# Nanobody mutations at the interface with a bacterial integrase core domain protein

The target was a bacterial integrase core domain protein: MVERDFRAGGPNELWLTDITEFKLPSEEKAYLSPVIDCFDGLVVSWRIGRRPNAALANGSLEDACRTLAPGQRPVCHSDRGCHYRWPGWIGICEGNGLVRSTSRKGCSPDNSACEGFFGRLKNEFFYHRDWSGVTMESFMELLDEYIRFYNERRKKQSLGWMSPMQYRISKGLAA

The starting nanobody, numbered sequentially along its chain, was: DVQLQASGGGSVQAGGSLRLSCVASQNGVFDLYAGWYRQVPGSQRERVALIFAGETQLAGSVEGRFTISRDNAKNSIYLQMNNLKPEDSAVYYCRAFYGRFYWGQGTQVTVSS

All structures and binding outcomes described here were predicted by computation, and none was measured.

## CDR3 and CDR1

The first step, F101R in the binder's CDR3, was predicted to diminish binding. Phe101 had rested against the target's Ser138, Glu141 and Leu142, whereas the arginine variant could not be placed reliably. Although arginine might in principle pair with Glu141, it probably made a poor substitute for a ring covering nonpolar Leu142.

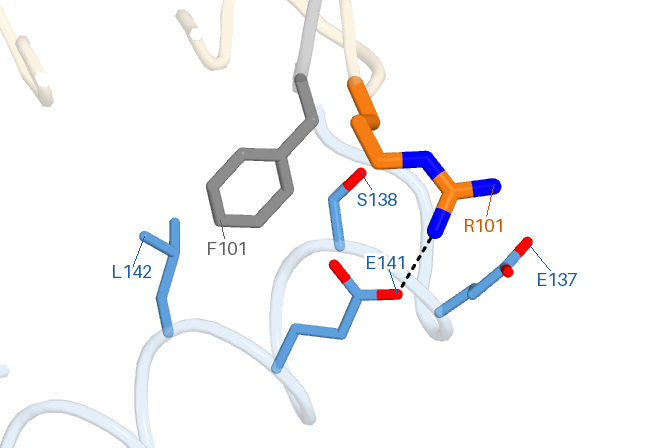
F101R is shown with the old side chain in gray, the new one in orange, and target residues Glu137, Ser138, Glu141 and Leu142 in blue. Each close-up shows one of several predicted models, with close polar atoms joined by dashes; some don't hold up in repeat predictions, and the text doesn't count them.

F97S, in the same loop, was expected to hurt. The original ring had lain against the target's Val134 and Leu142, and with serine the binder's position became uncertain. Such a short, polar side chain presumably could not reach or shield this hydrophobic patch.

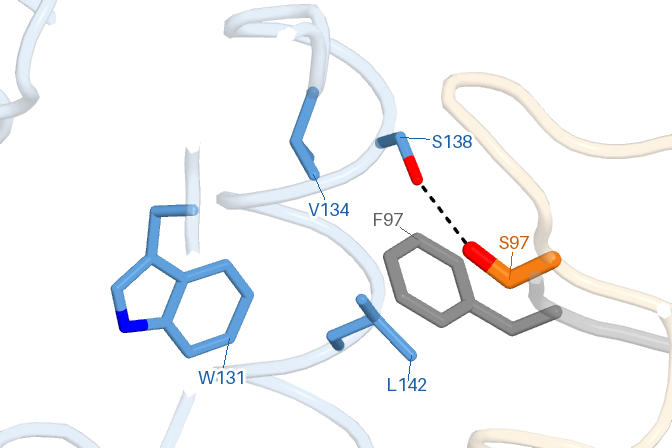
F97S is shown with target residues Trp131, Val134, Ser138 and Leu142.

With L32F in CDR1, the nanobody was less likely to bind, by the model. Leu32 had touched the target's Arg129 and Leu142, but no dependable complex emerged for the variant. Since phenylalanine is also hydrophobic, its greater size or flat shape was the likelier problem.

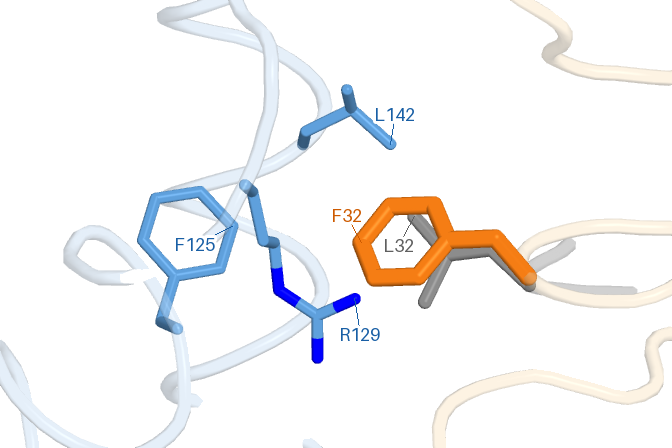
L32F appears beside target residues Phe125, Arg129 and Leu142.

Removing a CDR3 side chain through F101G was predicted to diminish binding. Glycine offered nothing to replace the ring's contacts with the target's Ser138, Glu141 and Leu142, and the binding mode was unresolved. Added loop flexibility may have compounded the loss.

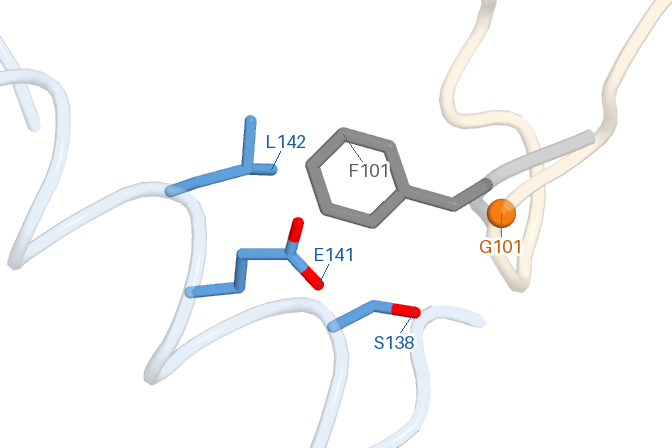
F101G is drawn with target residues Ser138, Glu141 and Leu142.

## Across the three CDRs

The next step paired T56E in CDR2 with R95A in CDR3 and was expected to hurt. In the baseline, the backbone of Thr56 had hydrogen-bonded to the target's Arg153, while Arg95 had formed a salt bridge with the target's Glu141. The variant had no trustworthy placement. Losing the bridge was a plausible cause, but neither mutation was tested alone.

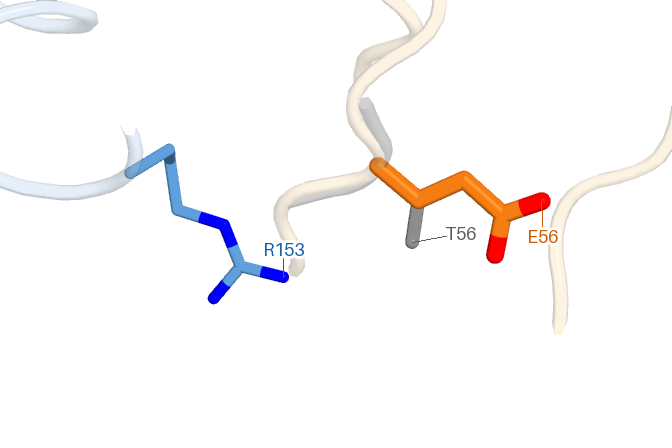
T56E is shown near target Arg153, with the variant laid onto the baseline's pose.

Together, F97S and F101S in CDR3 left the nanobody less likely to bind, by the model. The two rings had covered the target's Val134, Ser138, Glu141 and Leu142, and the serine variant found no clear position. This agreed with the earlier single mutations at both sites.

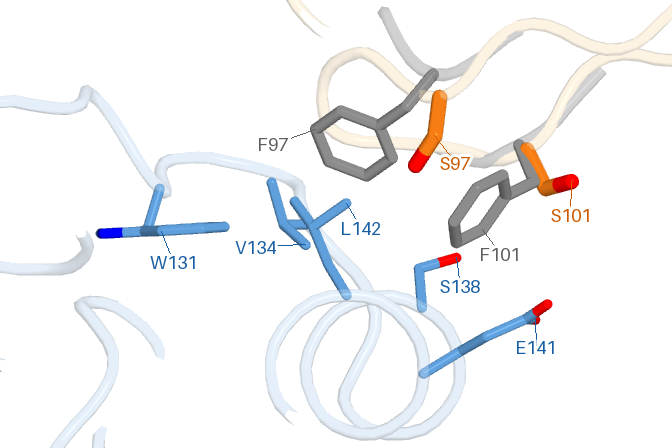
F97S and F101S are overlaid on the baseline's pose with target residues Trp131, Val134, Ser138, Glu141 and Leu142.

In CDR1, L32S was predicted to diminish binding. Leucine's contacts with the target's Arg129 and Leu142 gave way to an uncertain arrangement. As both a larger aromatic and a smaller polar residue had fared worse, the site seemed to prefer a medium-sized aliphatic side chain.

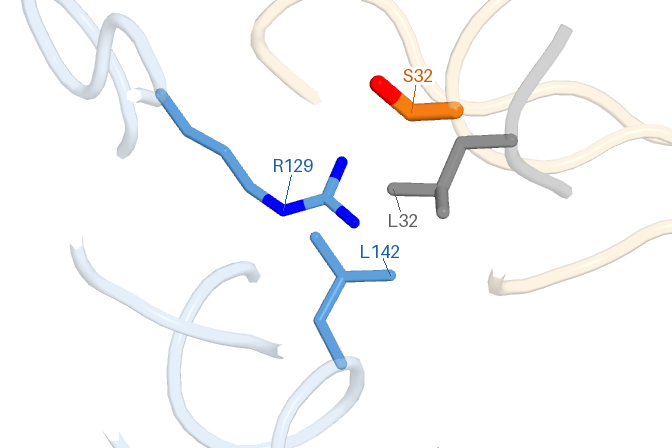
L32S appears with target residues Arg129 and Leu142.

The CDR2 mutation L50F was expected to hurt. Leu50 had sat against the target's Glu145, and a rigid ring may have crowded that helix, although the variant's structure was too uncertain to show this.

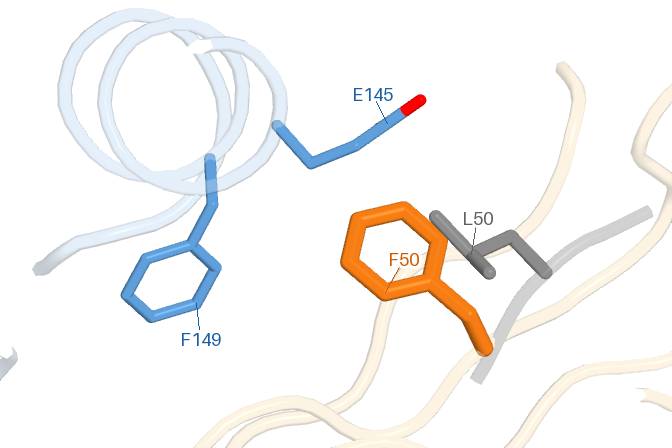
L50F is shown beside target residues Glu145 and Phe149.

## CDR3 and the target's loop–helix junction

Enlarging a CDR3 ring through F101W was predicted to diminish binding. No reliable arrangement replaced phenylalanine's fit against the target's Ser138, Glu141 and Leu142. Arginine, glycine and tryptophan had now all fallen short, suggesting that size mattered here as well as hydrophobicity. The starting design remained the baseline.

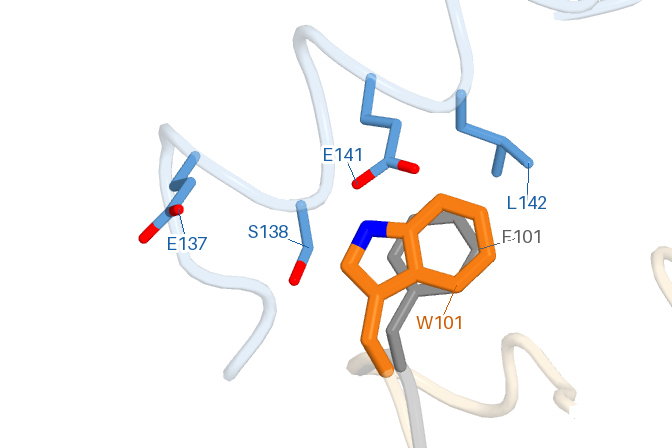
F101W is superimposed on the baseline's pose with target residues Glu137, Ser138, Glu141 and Leu142.

F97E, also in CDR3, was predicted to boost binding and entered the baseline. Glu97 kept the contact with the target's Leu142 but gave up the one with Val134. Unlike serine, glutamate may have been long enough to lay its methylene groups against the leucine, though these contacts alone did not explain its advantage over phenylalanine.

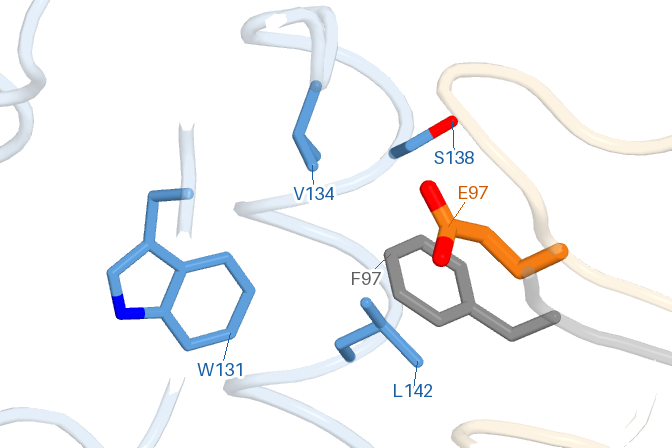
F97E is drawn with target residues Trp131, Val134, Ser138 and Leu142.

On this background, G99Y in CDR3 left predicted binding about the same and was not retained. Tyr99 preserved glycine's backbone-to-backbone hydrogen bond with the target's Thr135 and added contacts with Gly133 and Val134. Touching more of the target brought no evident benefit.

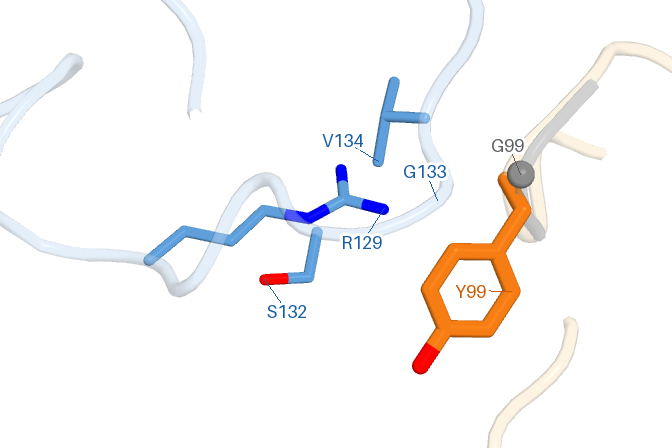
G99Y appears with target residues Arg129, Ser132, Gly133 and Val134.

At the same position, G99P was expected to hurt severely. The variant could not be positioned with confidence. Proline lacks an amide hydrogen and restricts the backbone, so it may have disrupted the hydrogen bond that glycine had made with the target's Thr135.

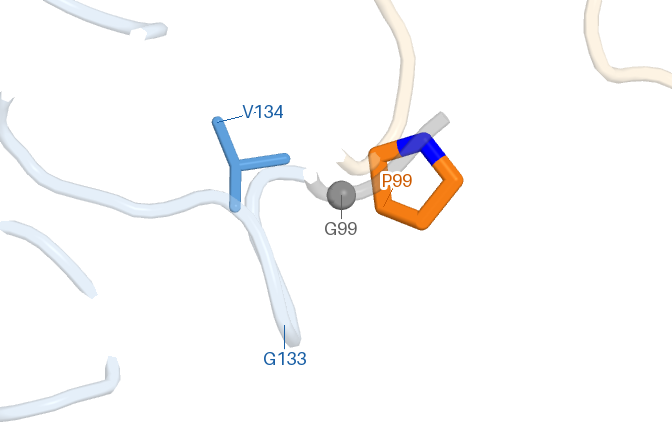
G99P is laid onto the baseline's pose beside target residues Gly133 and Val134.

G99L made the nanobody more likely to bind, by the model, and joined Glu97 in the baseline. Leu99 maintained the backbone hydrogen bond with the target's Thr135 while leaning against Gly133. Its moderate, nonpolar side chain perhaps fitted this target loop more comfortably than tyrosine's ring had.

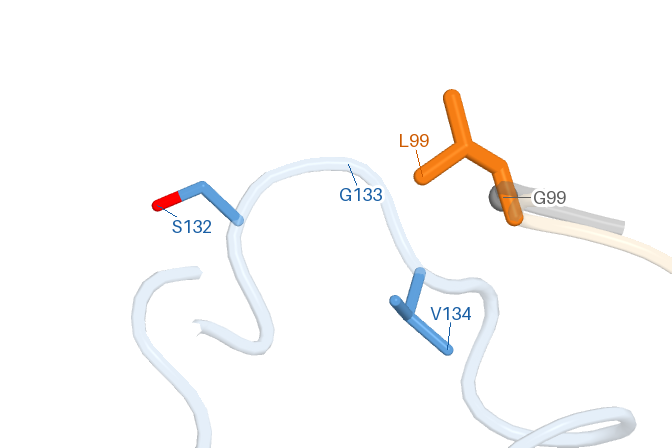
G99L is shown with target residues Ser132, Gly133 and Val134.

## CDR2 and CDR3

The CDR2 mutation A53G was predicted to diminish binding sharply. Ala53 had made no consistent contact with the target, yet the glycine variant lacked a well-defined complex. The contacts did not explain this, although glycine could have loosened the loop carrying the binder's neighboring Phe52.

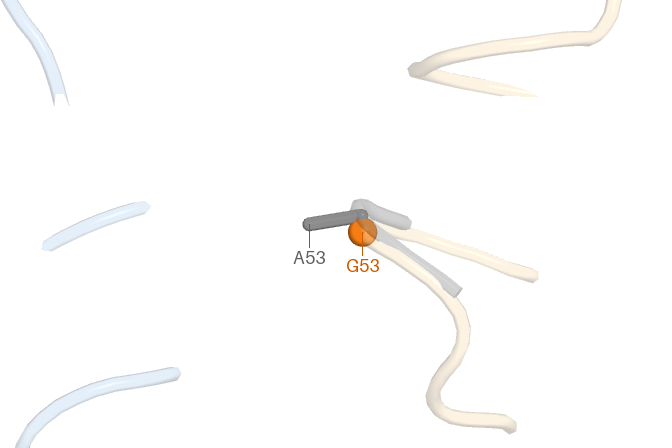
A53G is shown with no target residue close enough to be drawn.

Combining T56E in CDR2 with R95N in CDR3 was expected to hurt greatly. The baseline had a backbone hydrogen bond from Thr56 to the target's Arg153 and a salt bridge from Arg95 to its Glu141, while the variant's placement was doubtful. As with the earlier pair, making the binder more negative near an acidic helix may have been costly, but the two effects could not be separated.

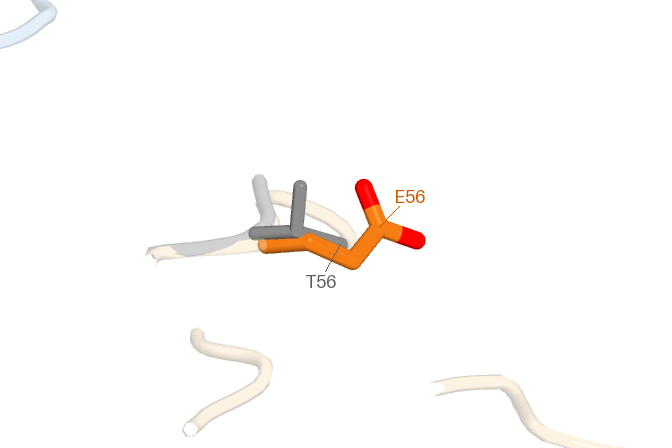
T56E is overlaid on the baseline's pose, with no target residue near enough to be drawn.

With L99W in CDR3, the nanobody was far less likely to bind, by the model. Leucine had touched the target's Gly133 and bonded through its backbone to Thr135, but tryptophan yielded no convincing arrangement. Its fused rings may have exceeded the room that had accommodated leucine and tyrosine.

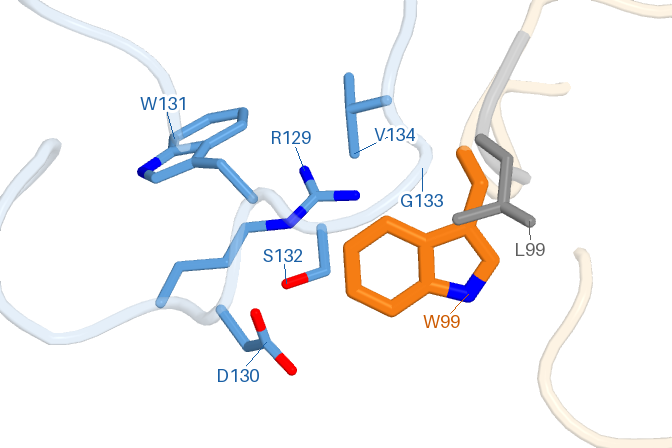
L99W is laid onto the baseline's pose with target residues Arg129, Asp130, Trp131, Ser132, Gly133 and Val134.

T56I in CDR2, together with the CDR3 reversion E97F, was predicted to boost binding greatly, and both were carried forward. In the Leu99 baseline, Glu97 had formed a salt bridge with the target's Arg129, hydrogen-bonded to Ser138 and touched Leu142. Phe97 instead lay against Ser138 and Leu142. Ile56 gave up threonine's backbone bond to the target's Arg153 and made no persistent contact.

Elsewhere, the binder's Leu32 shifted from the target's Leu142 to Arg129 and Trp131. The binder's Tyr33 left Leu142 and gained a hydrogen bond to the target's Glu145, which the binder's Leu50 no longer touched. The gain may therefore have reflected a resettling of the whole interface, and it could not be assigned to either mutation alone.

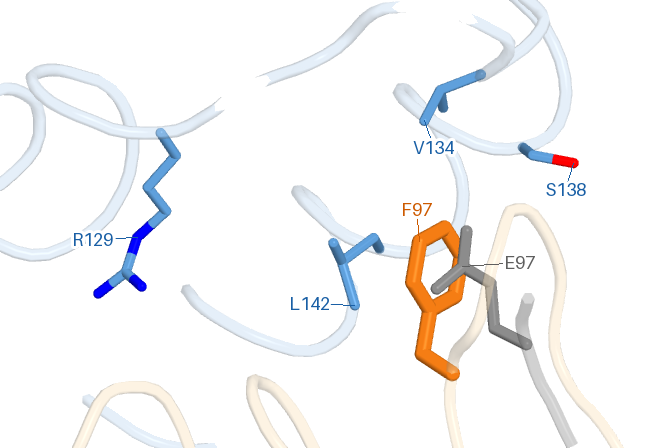
E97F is shown with target residues Arg129, Val134, Ser138 and Leu142.

In CDR2, A53L was expected to hurt badly and was not kept. Ala53 had only grazed the target's Glu124, Arg129 and Tyr146, whereas leucine pressed against Tyr146 and Phe149. The binder's Tyr33, Leu50 and Gln57 picked up contacts with the target's Leu142, Glu145 and Arg153, respectively. However, Leu32 lost the target's Arg129 and Trp131, and Tyr33 lost its hydrogen bond to Glu145. The extra bulk seemed to undo much of the preceding rearrangement.

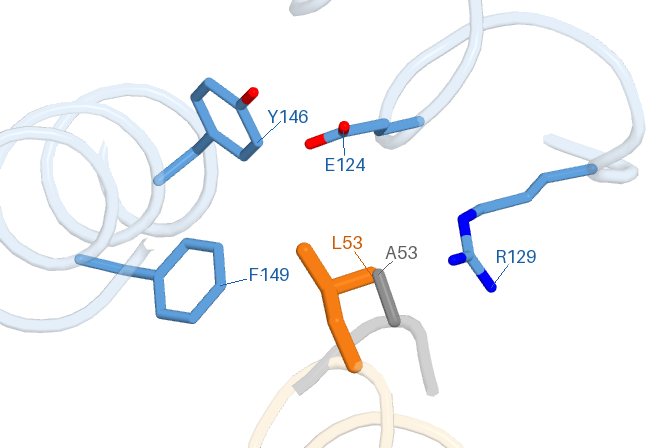
A53L appears with target residues Glu124, Arg129, Tyr146 and Phe149.

## The interface as a whole

The best design carried T56I and G99L, with Phe97 restored, and by the model was far more likely to bind than the starting nanobody. Its sequence was: DVQLQASGGGSVQAGGSLRLSCVASQNGVFDLYAGWYRQVPGSQRERVALIFAGEIQLAGSVEGRFTISRDNAKNSIYLQMNNLKPEDSAVYYCRAFYLRFYWGQGTQVTVSS

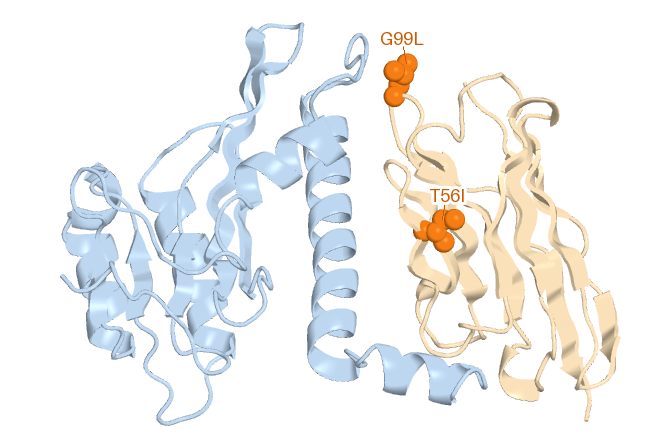
The final complex is shown with the target in pale blue, the binder in pale orange, and the side chains that differ from the start as orange spheres.

The predictions favored closely fitted hydrophobic side chains over the target's helices and adjoining loop. The binder's Phe97 and Phe101 covered the target's Leu142, while Leu32 met Arg129 and Trp131. Leu50 lay against the target's Phe149, and Phe52, which was never varied, spanned Phe125, Leu142, Glu145, Tyr146 and Phe149. Leucine was preferred at binder positions 32, 50 and 99, and phenylalanine at 101. Position 97 appeared to need enough length to reach Leu142, which glutamate and phenylalanine both supplied.

Complementary polar groups surrounded this core in the modelled complex. The target's Glu145 received hydrogen bonds from the binder's Tyr33 and Tyr37 and salt bridges from Arg47 and Arg95, with Arg47 also reaching the target's Glu152. The binder's Glu55 and Glu63 paired with the target's Arg153 and Lys156, respectively, and the backbone of Leu99 now bonded to the target's Ser138.

The predictions thus favored keeping these partners, along with a small alanine at 53 and isoleucine at 56 in combination with Phe97. They disfavored serine at 32 or 97, phenylalanine at 32 or 50, glycine or leucine at 53, proline or tryptophan at 99, every replacement tried at 101, and glutamate at 56 combined with the loss of Arg95.